A minibinder against the small subunit of nitrite reductase

A single methionine sat in a loop at this site, among polar side chains and beside strands rich in small hydrophobic residues. The target was the small subunit of nitrite reductase (NADH) from Actinomycetes, and the binder had 90 residues. All structures and binding outcomes here were computational predictions, and none was measured.

Target sequence: MTVLHEPPPAAPPGTPPGEDTAPRWTPVCAYTDLLPERGVCALVGRHQIALFRTFDGELFAIGNHDPFSGAQVLSRGIVGTRGGSPVVISPMHRQTFSLATGACLDDPAVAVPTYPVRLSGGAVEVGAP

Starting binder: QSNFEEAVKILEKLANHSSNIKKGKLMTDKEQEEELKLQLELYELIKKDPSKEFIKEIIKVAKKLQKEHKAHFSFFSDIIEYFKKELKEQ

Folding the sequences together gives this model.
């Protein structure tokens, strides 16, 4: 498929980034490989992605890079909730990131990327461009 | 050895480490720990000699290694951006 042989073209005007390019789904583990409230990390394409299973069984994927420390450590963070929403607390400088949105709760100018995640036949798959 | 030569060795180890990590699988605890150890060692060297010229040369080496190893492009990009930010904050 030729659409993915090039650097992604600039999105046409009026096209939301990432929503119009189907993600490439990569199986990374079985669902049963994930411990609730414990992060893991995988390389998906050229992205290092932190993957989390919450206590309620929901799946979230964010970039593993902590922009405050410069280290790939978010998968080693402490999972919790703030206002009922799932978060991860970085082990380096203790900033808190929403697992759903990637936003830093301590600094609204900072966010980490999020990635779609799905369960397909018992496999956890992560979508990346 | 100078701090620059030591930093280059750490960058080479990171590039080799990145090239050996299998895509589409969970990274092991050992792989994550080795990566973090090397990153923190590199950052400690930068703190000892935070001159703009030193950081600029480290960025050049990181970009070269990123191209040569073709692994973890996003990872080395994140490191390079972190160092560029350090340059601005000086």
């Amino acid at each position: 498929m030729t659409v993915l042989h090039e650097p992604p073209p600039a999105a046409p005007p009026g096209t939301p980034p990432g929503e119009d390019t189907a993600p490439r789904w990569t199986p990374v583990c079985a669902y049963t490989d994930l411990l609730p409230e414990r992060g893991v990390c995988a390389l998906v394409g050229r992205h290092q992605i932190a993957l989390f299973r919450t206590f309620d069984g929901e799946l979230f994927a964010i970039g593993n890079h902590d922009p405050f420390s410069g280290a790939q450590v978010l998968s080693r963070g402490i999972v919790g909730t703030r206002g009922g929403s799932p978060v991860v607390i970085s082990p380096m400088h203790r900033q808190t990131f929403s697992l759903a949105t990637g936003a830093c709760l301590d600094d609204p100018a900072v966010a980490v990327p999020t990635y779609p995640v799905r369960l397909s036949g018992g496999a956890v798959e992560v979508g990346a461009p | 050895q100078s701090n620059f030569e030591e930093a280059v060795k750490i960058l080479e180890k990171l590039a080799n480490h990145s090239s050996n990590i299998k895509k589409g699988k969970l990274m092991t605890d050992k792989e994550q720990e080795e990566e973090l150890k090397l990153q923190l060692e590199l950052y400690e060297l930068i703190k000892k000699d935070p001159s703009k010229e030193f950081i600029k040369e480290i960025i050049k080496v990181a970009k070269k290694l990123q191209k040569e190893h073709k692994a973890h492009f996003s990872f080395f990009s994140d490191i390079i951006e972190y160092f560029k930010k350090e340059l601005k904050e000086q």

At the start, a binder loop from Ile21 to Met27 lay along the target strand spanning Val40 to Leu43, making backbone hydrogen bonds through Gly24 and Met27. Binder helix 2 crossed the target's Gly70 to Ser75 and reached its Met92, while helix 4 met target Arg46, His65 and Gln72. Each trial made several substitutions in the running best, which was initially this design.

Trial 1 made L26Y/E35T/L36Q/S74I and scored far below the starting design. Binder Leu26 had packed on target Cys29 and Val40, Glu35 had hydrogen-bonded to target Gln48, Leu36 had covered target Val73, and Ser74 had made a backbone bond with target Arg46. The variant had no reliable pose, so crowding by the tyrosine was only one possible explanation.

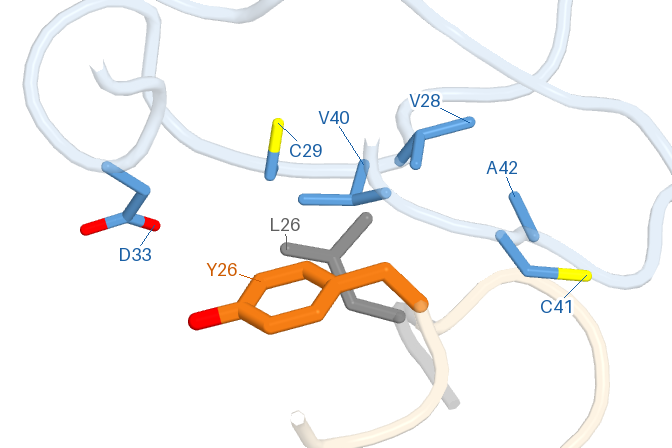
L26Y near target Cys29 and Val40, with the old side chain in gray, the new one in orange and target residues in blue. Dashes in these pictures mark polar contacts in a single prediction; the discussion ignores those that don't recur across predictions.

Trial 2, K23E/L26V/E35G/K70P, was expected to be a stronger binder and became the running best. In the loop, Glu23 kept the contact with target Leu43 and added a hydrogen bond to the target's Gly45 backbone. Val26 still touched target Cys29 and Val40, and gained packing and a backbone bond with target Val28. Valine favors extended backbones, which may have helped this pairing. Gly35 gave up the bond to target Gln48, while binder position 70 stayed off the interface.

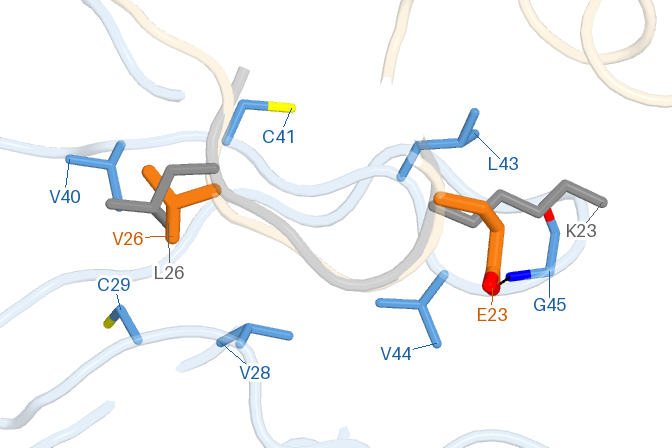
L26V and K23E beside target Val28, Cys29, Val40, Leu43 and Gly45.

With G24V/S74V, trial 3 scored far below the running best. Binder Gly24 had made a backbone bond with target Leu43; Val24 instead touched target Thr26 and Val28, and the bond passed to binder Lys25, suggesting a shifted loop. In helix 4, Ser74 had by now been hydrogen-bonding to target Gln48, whereas valine, lacking a hydroxyl, only packed there.

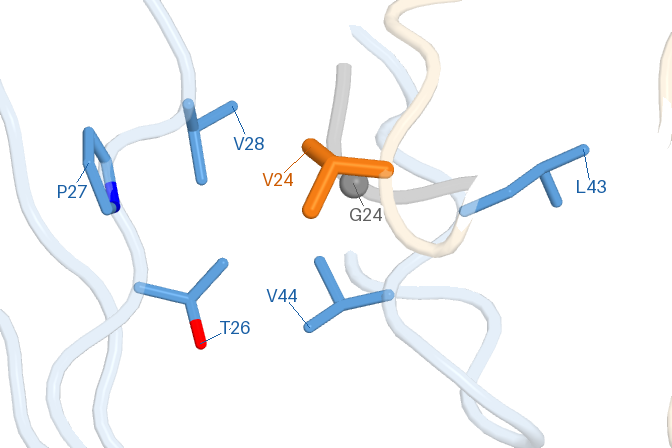
G24V among target Thr26, Val28 and Leu43.

Trial 4 introduced Q32N/F75W, which scored above the running best and was carried forward. In helix 2, Asn32 kept the hydrogen bond to target Ser75 but lost glutamine's contact with target Cys41. In helix 4, Trp75 rested on target Gln48, where phenylalanine had touched both that residue and target Gln72. A broader ring may have covered the glutamine better, but the contacts did not explain the gain.

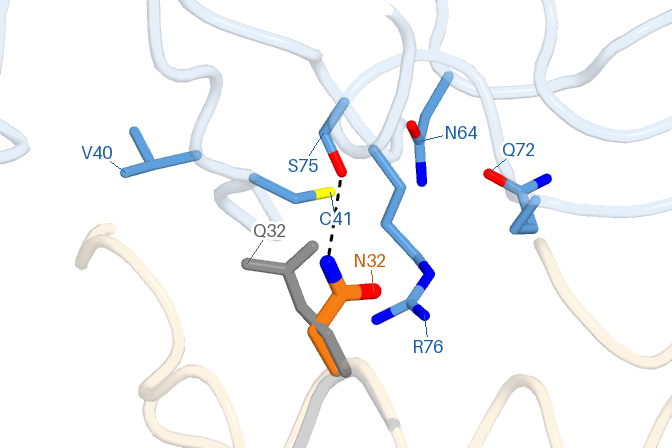
Q32N near target Cys41, Ser75 and Arg76.

In trial 5, E33A/L36I/A71E/S74T scored about level with the running best, which was kept. Binder Thr74 preserved the hydrogen bond to target Gln48 and added packing around it, consistent with a useful hydroxyl at this position. Ile36 touched target Arg76 as well as Val73, and binder positions 33 and 71 remained peripheral. The bond from binder Asp78 to target His65 disappeared with no evident net cost.

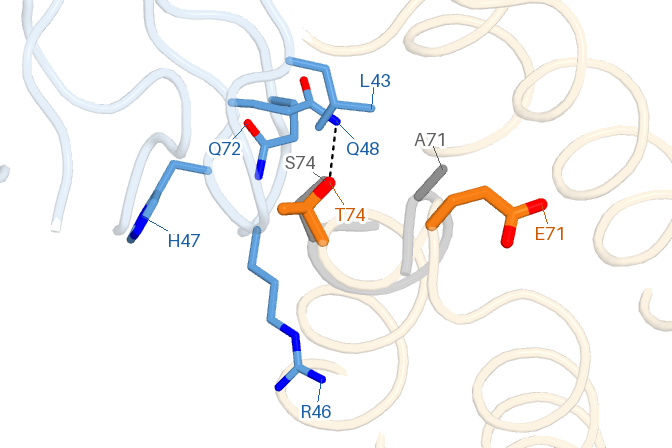
S74T and A71E near target Leu43, Arg46 and Gln48.

M27N/A71S, in trial 6, was expected to be a much weaker binder. Binder Met27 had made a backbone bond with target Cys41 and packed on it and on target Gln48, while binder Ala71 only grazed target Leu43. No dependable pose emerged. Replacing a long hydrophobic side chain with a short polar one seemed the likelier cause, though it was not tested alone.

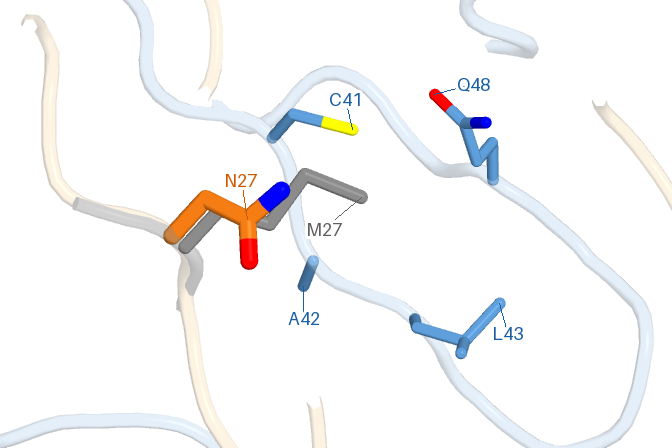
M27N beside target Cys41, Leu43 and Gln48.

Trial 7 combined K25R/V26T/D29F/F73Y and scored well below the running best. Binder Arg25 exchanged lysine's bond to the target's Pro27 backbone for a backbone bond with target Leu43. Thr26 stayed bonded to target Val28 but stopped packing on it, perhaps because a hydroxyl suited this hydrophobic patch poorly. Phe29 newly reached target Arg76 and Tyr73 stayed on target Arg46, while binder Asn32 lost its bond to target Ser75.

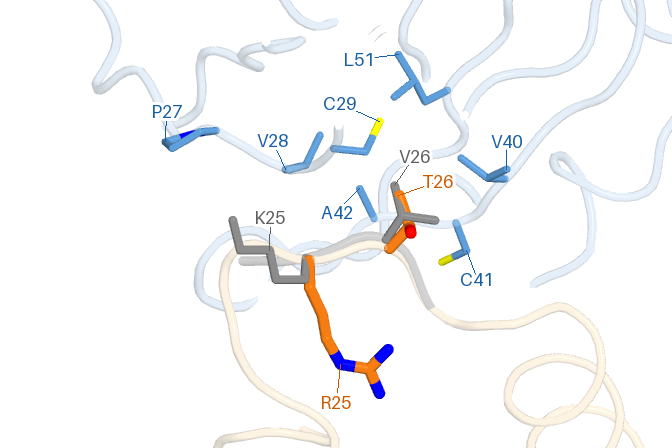
V26T and K25R near target Pro27, Val28, Cys29 and Val40.

For Y43L/S74N in trial 8, the prediction was a far weaker binder. Tyr43 in helix 2 had packed on target Gly70 and hydrogen-bonded to its backbone; leucine packed there but had no hydroxyl to offer. Binder Asn74 touched target Arg46 and dropped the bond to target Gln48, so polarity alone did not appear sufficient at that position.

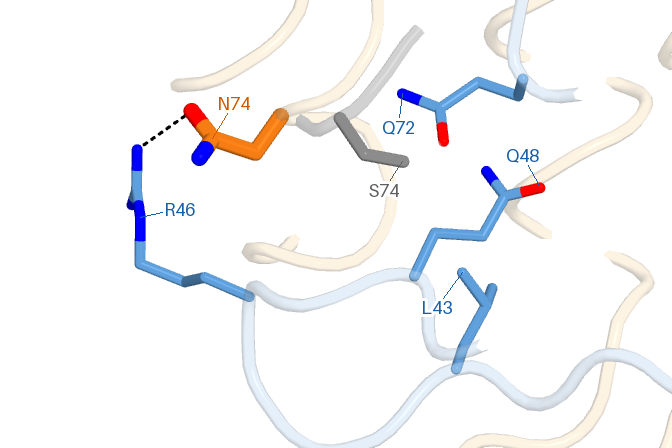
S74N near target Arg46, Gln48 and Gln72.

Trial 9 tested D29Q/W75L, and it scored far below the running best. Binder position 29 made no lasting contact in either form. Leu75 only brushed target Gln48, on which tryptophan had packed, and neighboring Ser74 lost its bond to that glutamine. Binder Glu23 and Lys25 also lost hydrogen bonds. The large ring had probably helped seat helix 4.

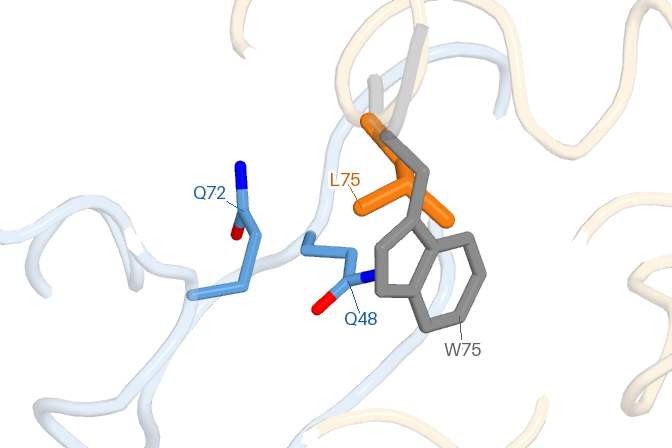
W75L beside target Gln48 and Gln72.

Trial 10 brought K25L/V26F/D78F/E81S, expected to be a much weaker binder. Binder Lys25 had bonded to the target's Pro27 backbone, Val26 had fitted against the hydrophobic patch, and Asp78 had hydrogen-bonded to target His65 and Gln72; Glu81 was marginal. The variant could not be placed with confidence. Phenylalanine could not supply aspartate's side-chain bonds and, like tyrosine, may have been too bulky at binder position 26.

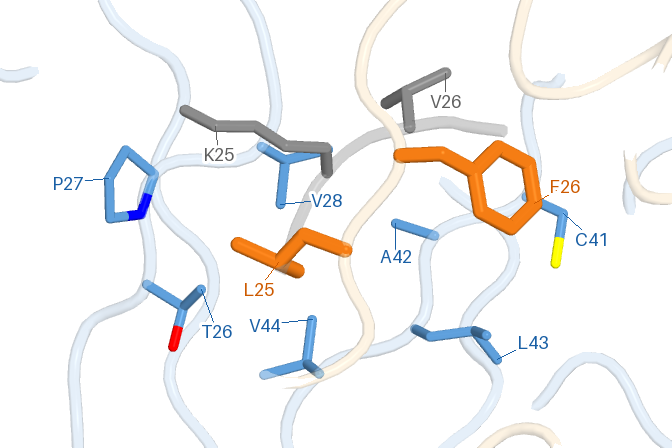
V26F and K25L near target Pro27, Val28 and Cys41.

The pair Q39W/D78N, in trial 11, scored far below the running best. Gln39 in helix 2 had hydrogen-bonded to the backbone of target Gly70 and Gln72. Tryptophan merely packed on target Gly70 and Ala71, and binder Tyr43 lost its hold on that glycine, possibly pushed aside. Binder Asn78 touched target His65 but made neither of aspartate's bonds, hinting that the carboxylate mattered.

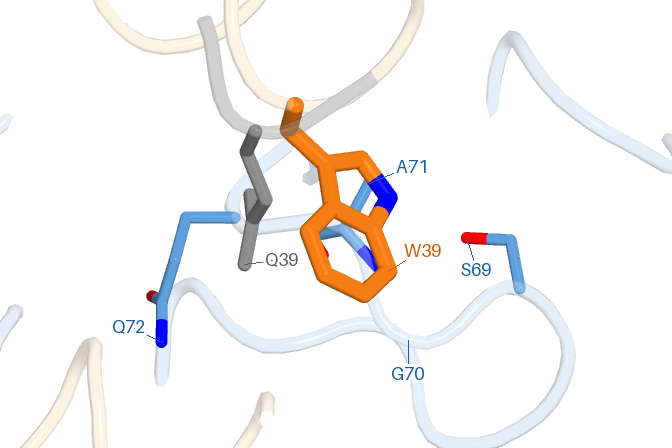
Q39W against target Gly70, Ala71 and Gln72.

Trial 12 made V26I/Y43H/F73V/Y82K, and a much weaker binder was expected. Binder Ile26 kept valine's packing partners but lost the backbone bond with target Val28, so even one extra carbon may have disturbed the pairing. Binder His43 touched target Ala71 in place of Gly70, without tyrosine's hydrogen bond. Val73 still met target Arg46, and binder position 82 stayed at the fringe.

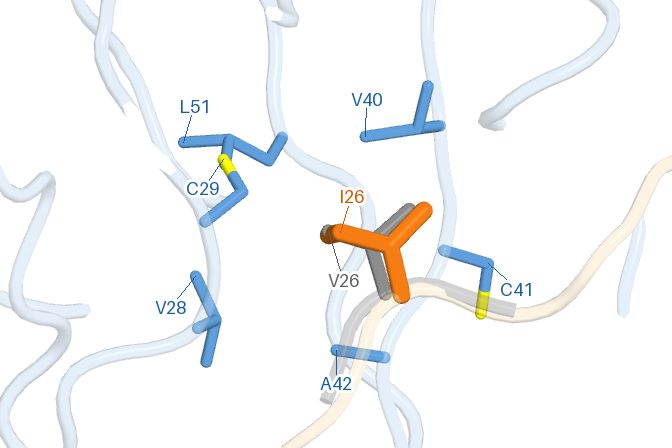
V26I among target Val28, Cys29 and Val40.

In trial 13, L36S/Q66R scored above the running best and replaced it. Binder Ser36 traded leucine's packing on target Val73 for a hydrogen bond to target Arg76, and Leu40 gained contact with target Ala71, although Gln39 lost its bond to target Gly70. Position 66, in helix 3, touched the target in neither form. The serine was therefore the likelier contributor, perhaps by letting helix 2 settle closer.

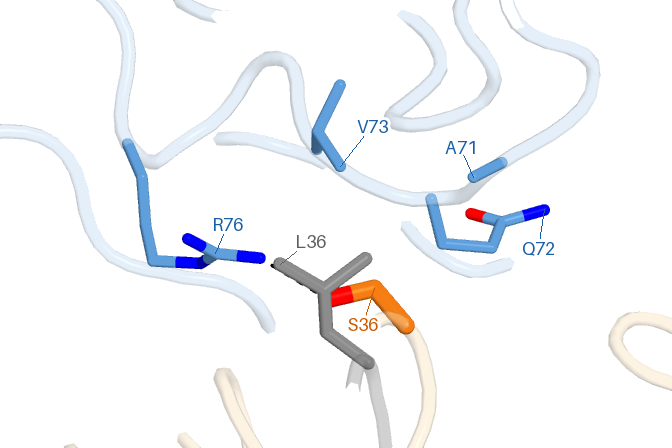
L36S near target Val73 and Arg76.

F73A/K88A, trial 14, was expected to be a weaker binder. Phe73 in helix 4 had lain against target Arg46, a common pairing for an aromatic ring, and alanine lost that contact. Binder position 88 was away from the target throughout. Binder Pro70 gained a backbone bond to the arginine, apparently not enough to compensate.

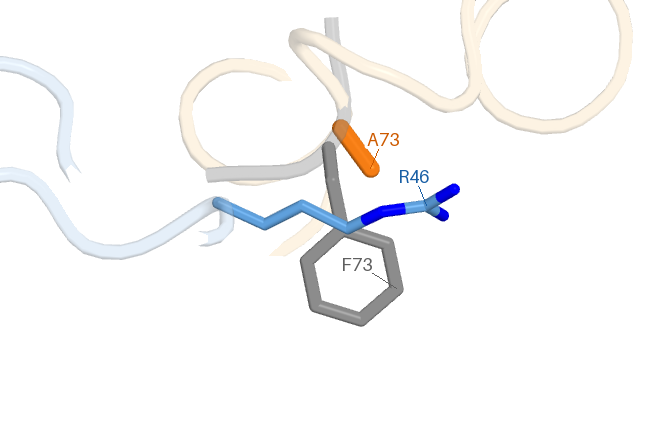
F73A beside target Arg46.

Trial 15 changed two neighbors with S74A/W75V and scored below the running best. Binder Ser74 had bonded to target Gln48, and Trp75 had by now packed on both target Gln48 and Gln72. Both smaller replacements barely reached the surface. Removing the hydroxyl and the ring together probably loosened helix 4.

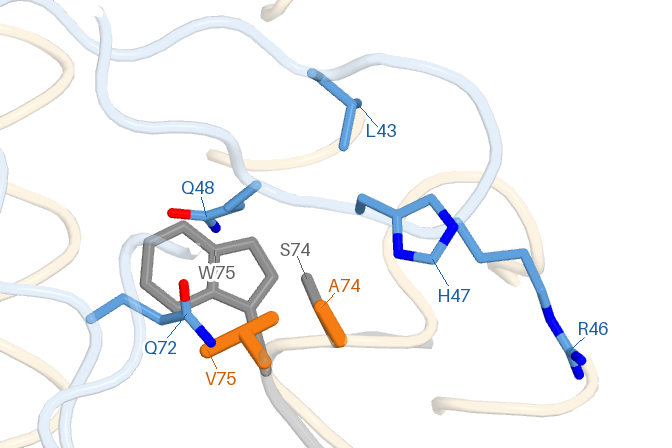
S74A and W75V near target Gln48 and Gln72.

With S36D/A71G/F73L/D78N, trial 16 scored far below the running best. The substitutions altered the binder residues that had met target Arg76, Arg46, His65 and Gln72, and put a helix-weakening glycine in helix 4. Aspartate might have paired with target Arg76, but without a trustworthy pose neither that idea nor the cause of the decline could be assessed.

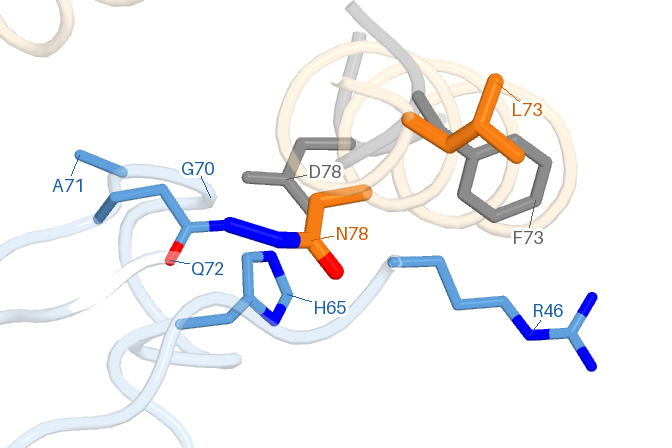
D78N and F73L near target Arg46, His65 and Gln72.

For trial 17, I21V/F73A was expected to be a weaker binder. Binder Val21 packed on target Leu43 as isoleucine had. This time Ala73 still touched target Arg46, though it offered much less surface than a ring, and binder Asp78 lost its bond to target His65. A similar decline in both trials containing F73A pointed to the missing phenylalanine.

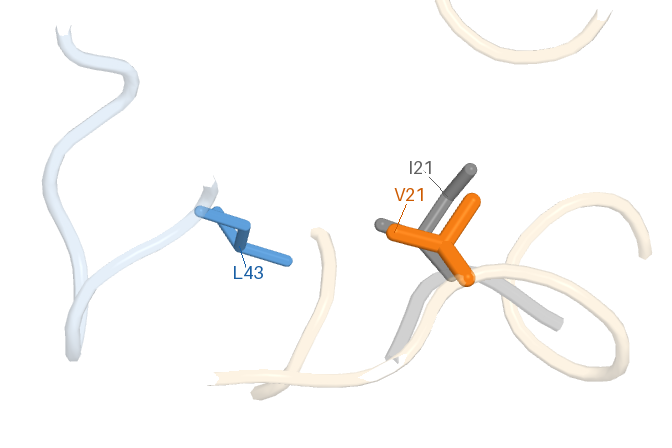
I21V beside target Leu43.

Trial 18 applied E23D/G24R/K25Y/E33R and scored far below the running best. Binder Asp23 and Arg24 lost their predecessors' contacts with target Leu43 and Gly45. Tyr25 took over the backbone bond with that leucine and Val26 lost its bond with target Val28, again suggesting a shifted loop once the glycine was replaced. Binder Arg33 also brought a positive charge close to target Arg76, which probably repelled it.

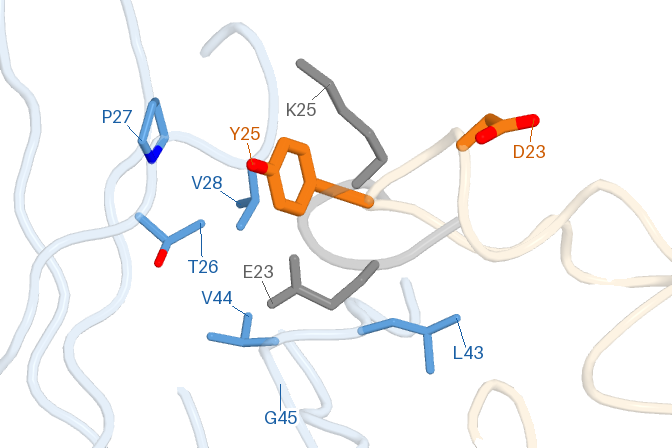
K25Y and E23D near target Thr26, Val28, Leu43 and Gly45.

The best design overall came from trial 13 and carried K23E/L26V/Q32N/E35G/L36S/Q66R/K70P/F75W. It had a confidently predicted interface and was expected to be a much stronger binder than the start.

Final binder: QSNFEEAVKILEKLANHSSNIKEGKVMTDKENEEGSKLQLELYELIKKDPSKEFIKEIIKVAKKLRKEHPAHFSWFSDIIEYFKKELKEQ

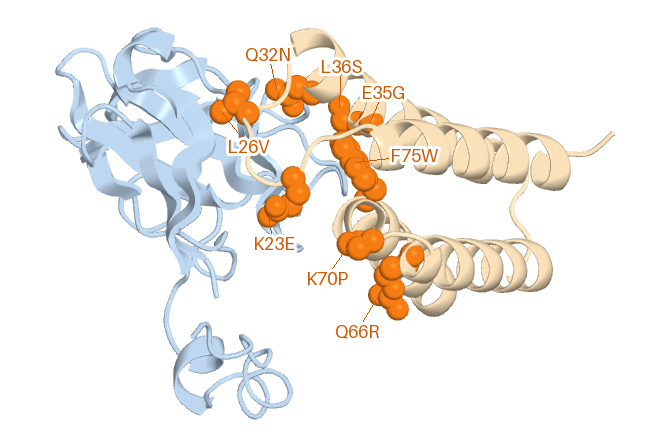
The final complex, with the target in pale blue, the binder in pale orange and side chains that differ from the start as orange spheres.

Because substitutions always came in groups, preferences at single positions remained inferences. Along the target's strands, the predictions favored a binder loop held by backbone hydrogen bonds. That meant glutamate at 23 reaching target Gly45, glycine at 24 against target Leu43, a compact valine at 26 on target Val28, Cys29 and Val40, and methionine at 27 over target Cys41.

In helix 2, they favored small neutral polar residues at 32 and 36 for target Ser75 and Arg76, with Gln39 and Tyr43 bonding to the backbone of target Gln72 and Gly70, and Leu40 covering target Met92. In helix 4, they favored phenylalanine at 73 on target Arg46, a small hydroxyl side chain at 74 and tryptophan at 75 on target Gln48, and aspartate at 78 for target His65 and Gln72.

The predictions disfavored designs that gave binder position 24 a side chain, made 26 larger or polar, removed the ring at 73 or 75, stripped the hydrogen-bonding groups from 39, 43, 74 or 78, or placed a positive charge beside target Arg76.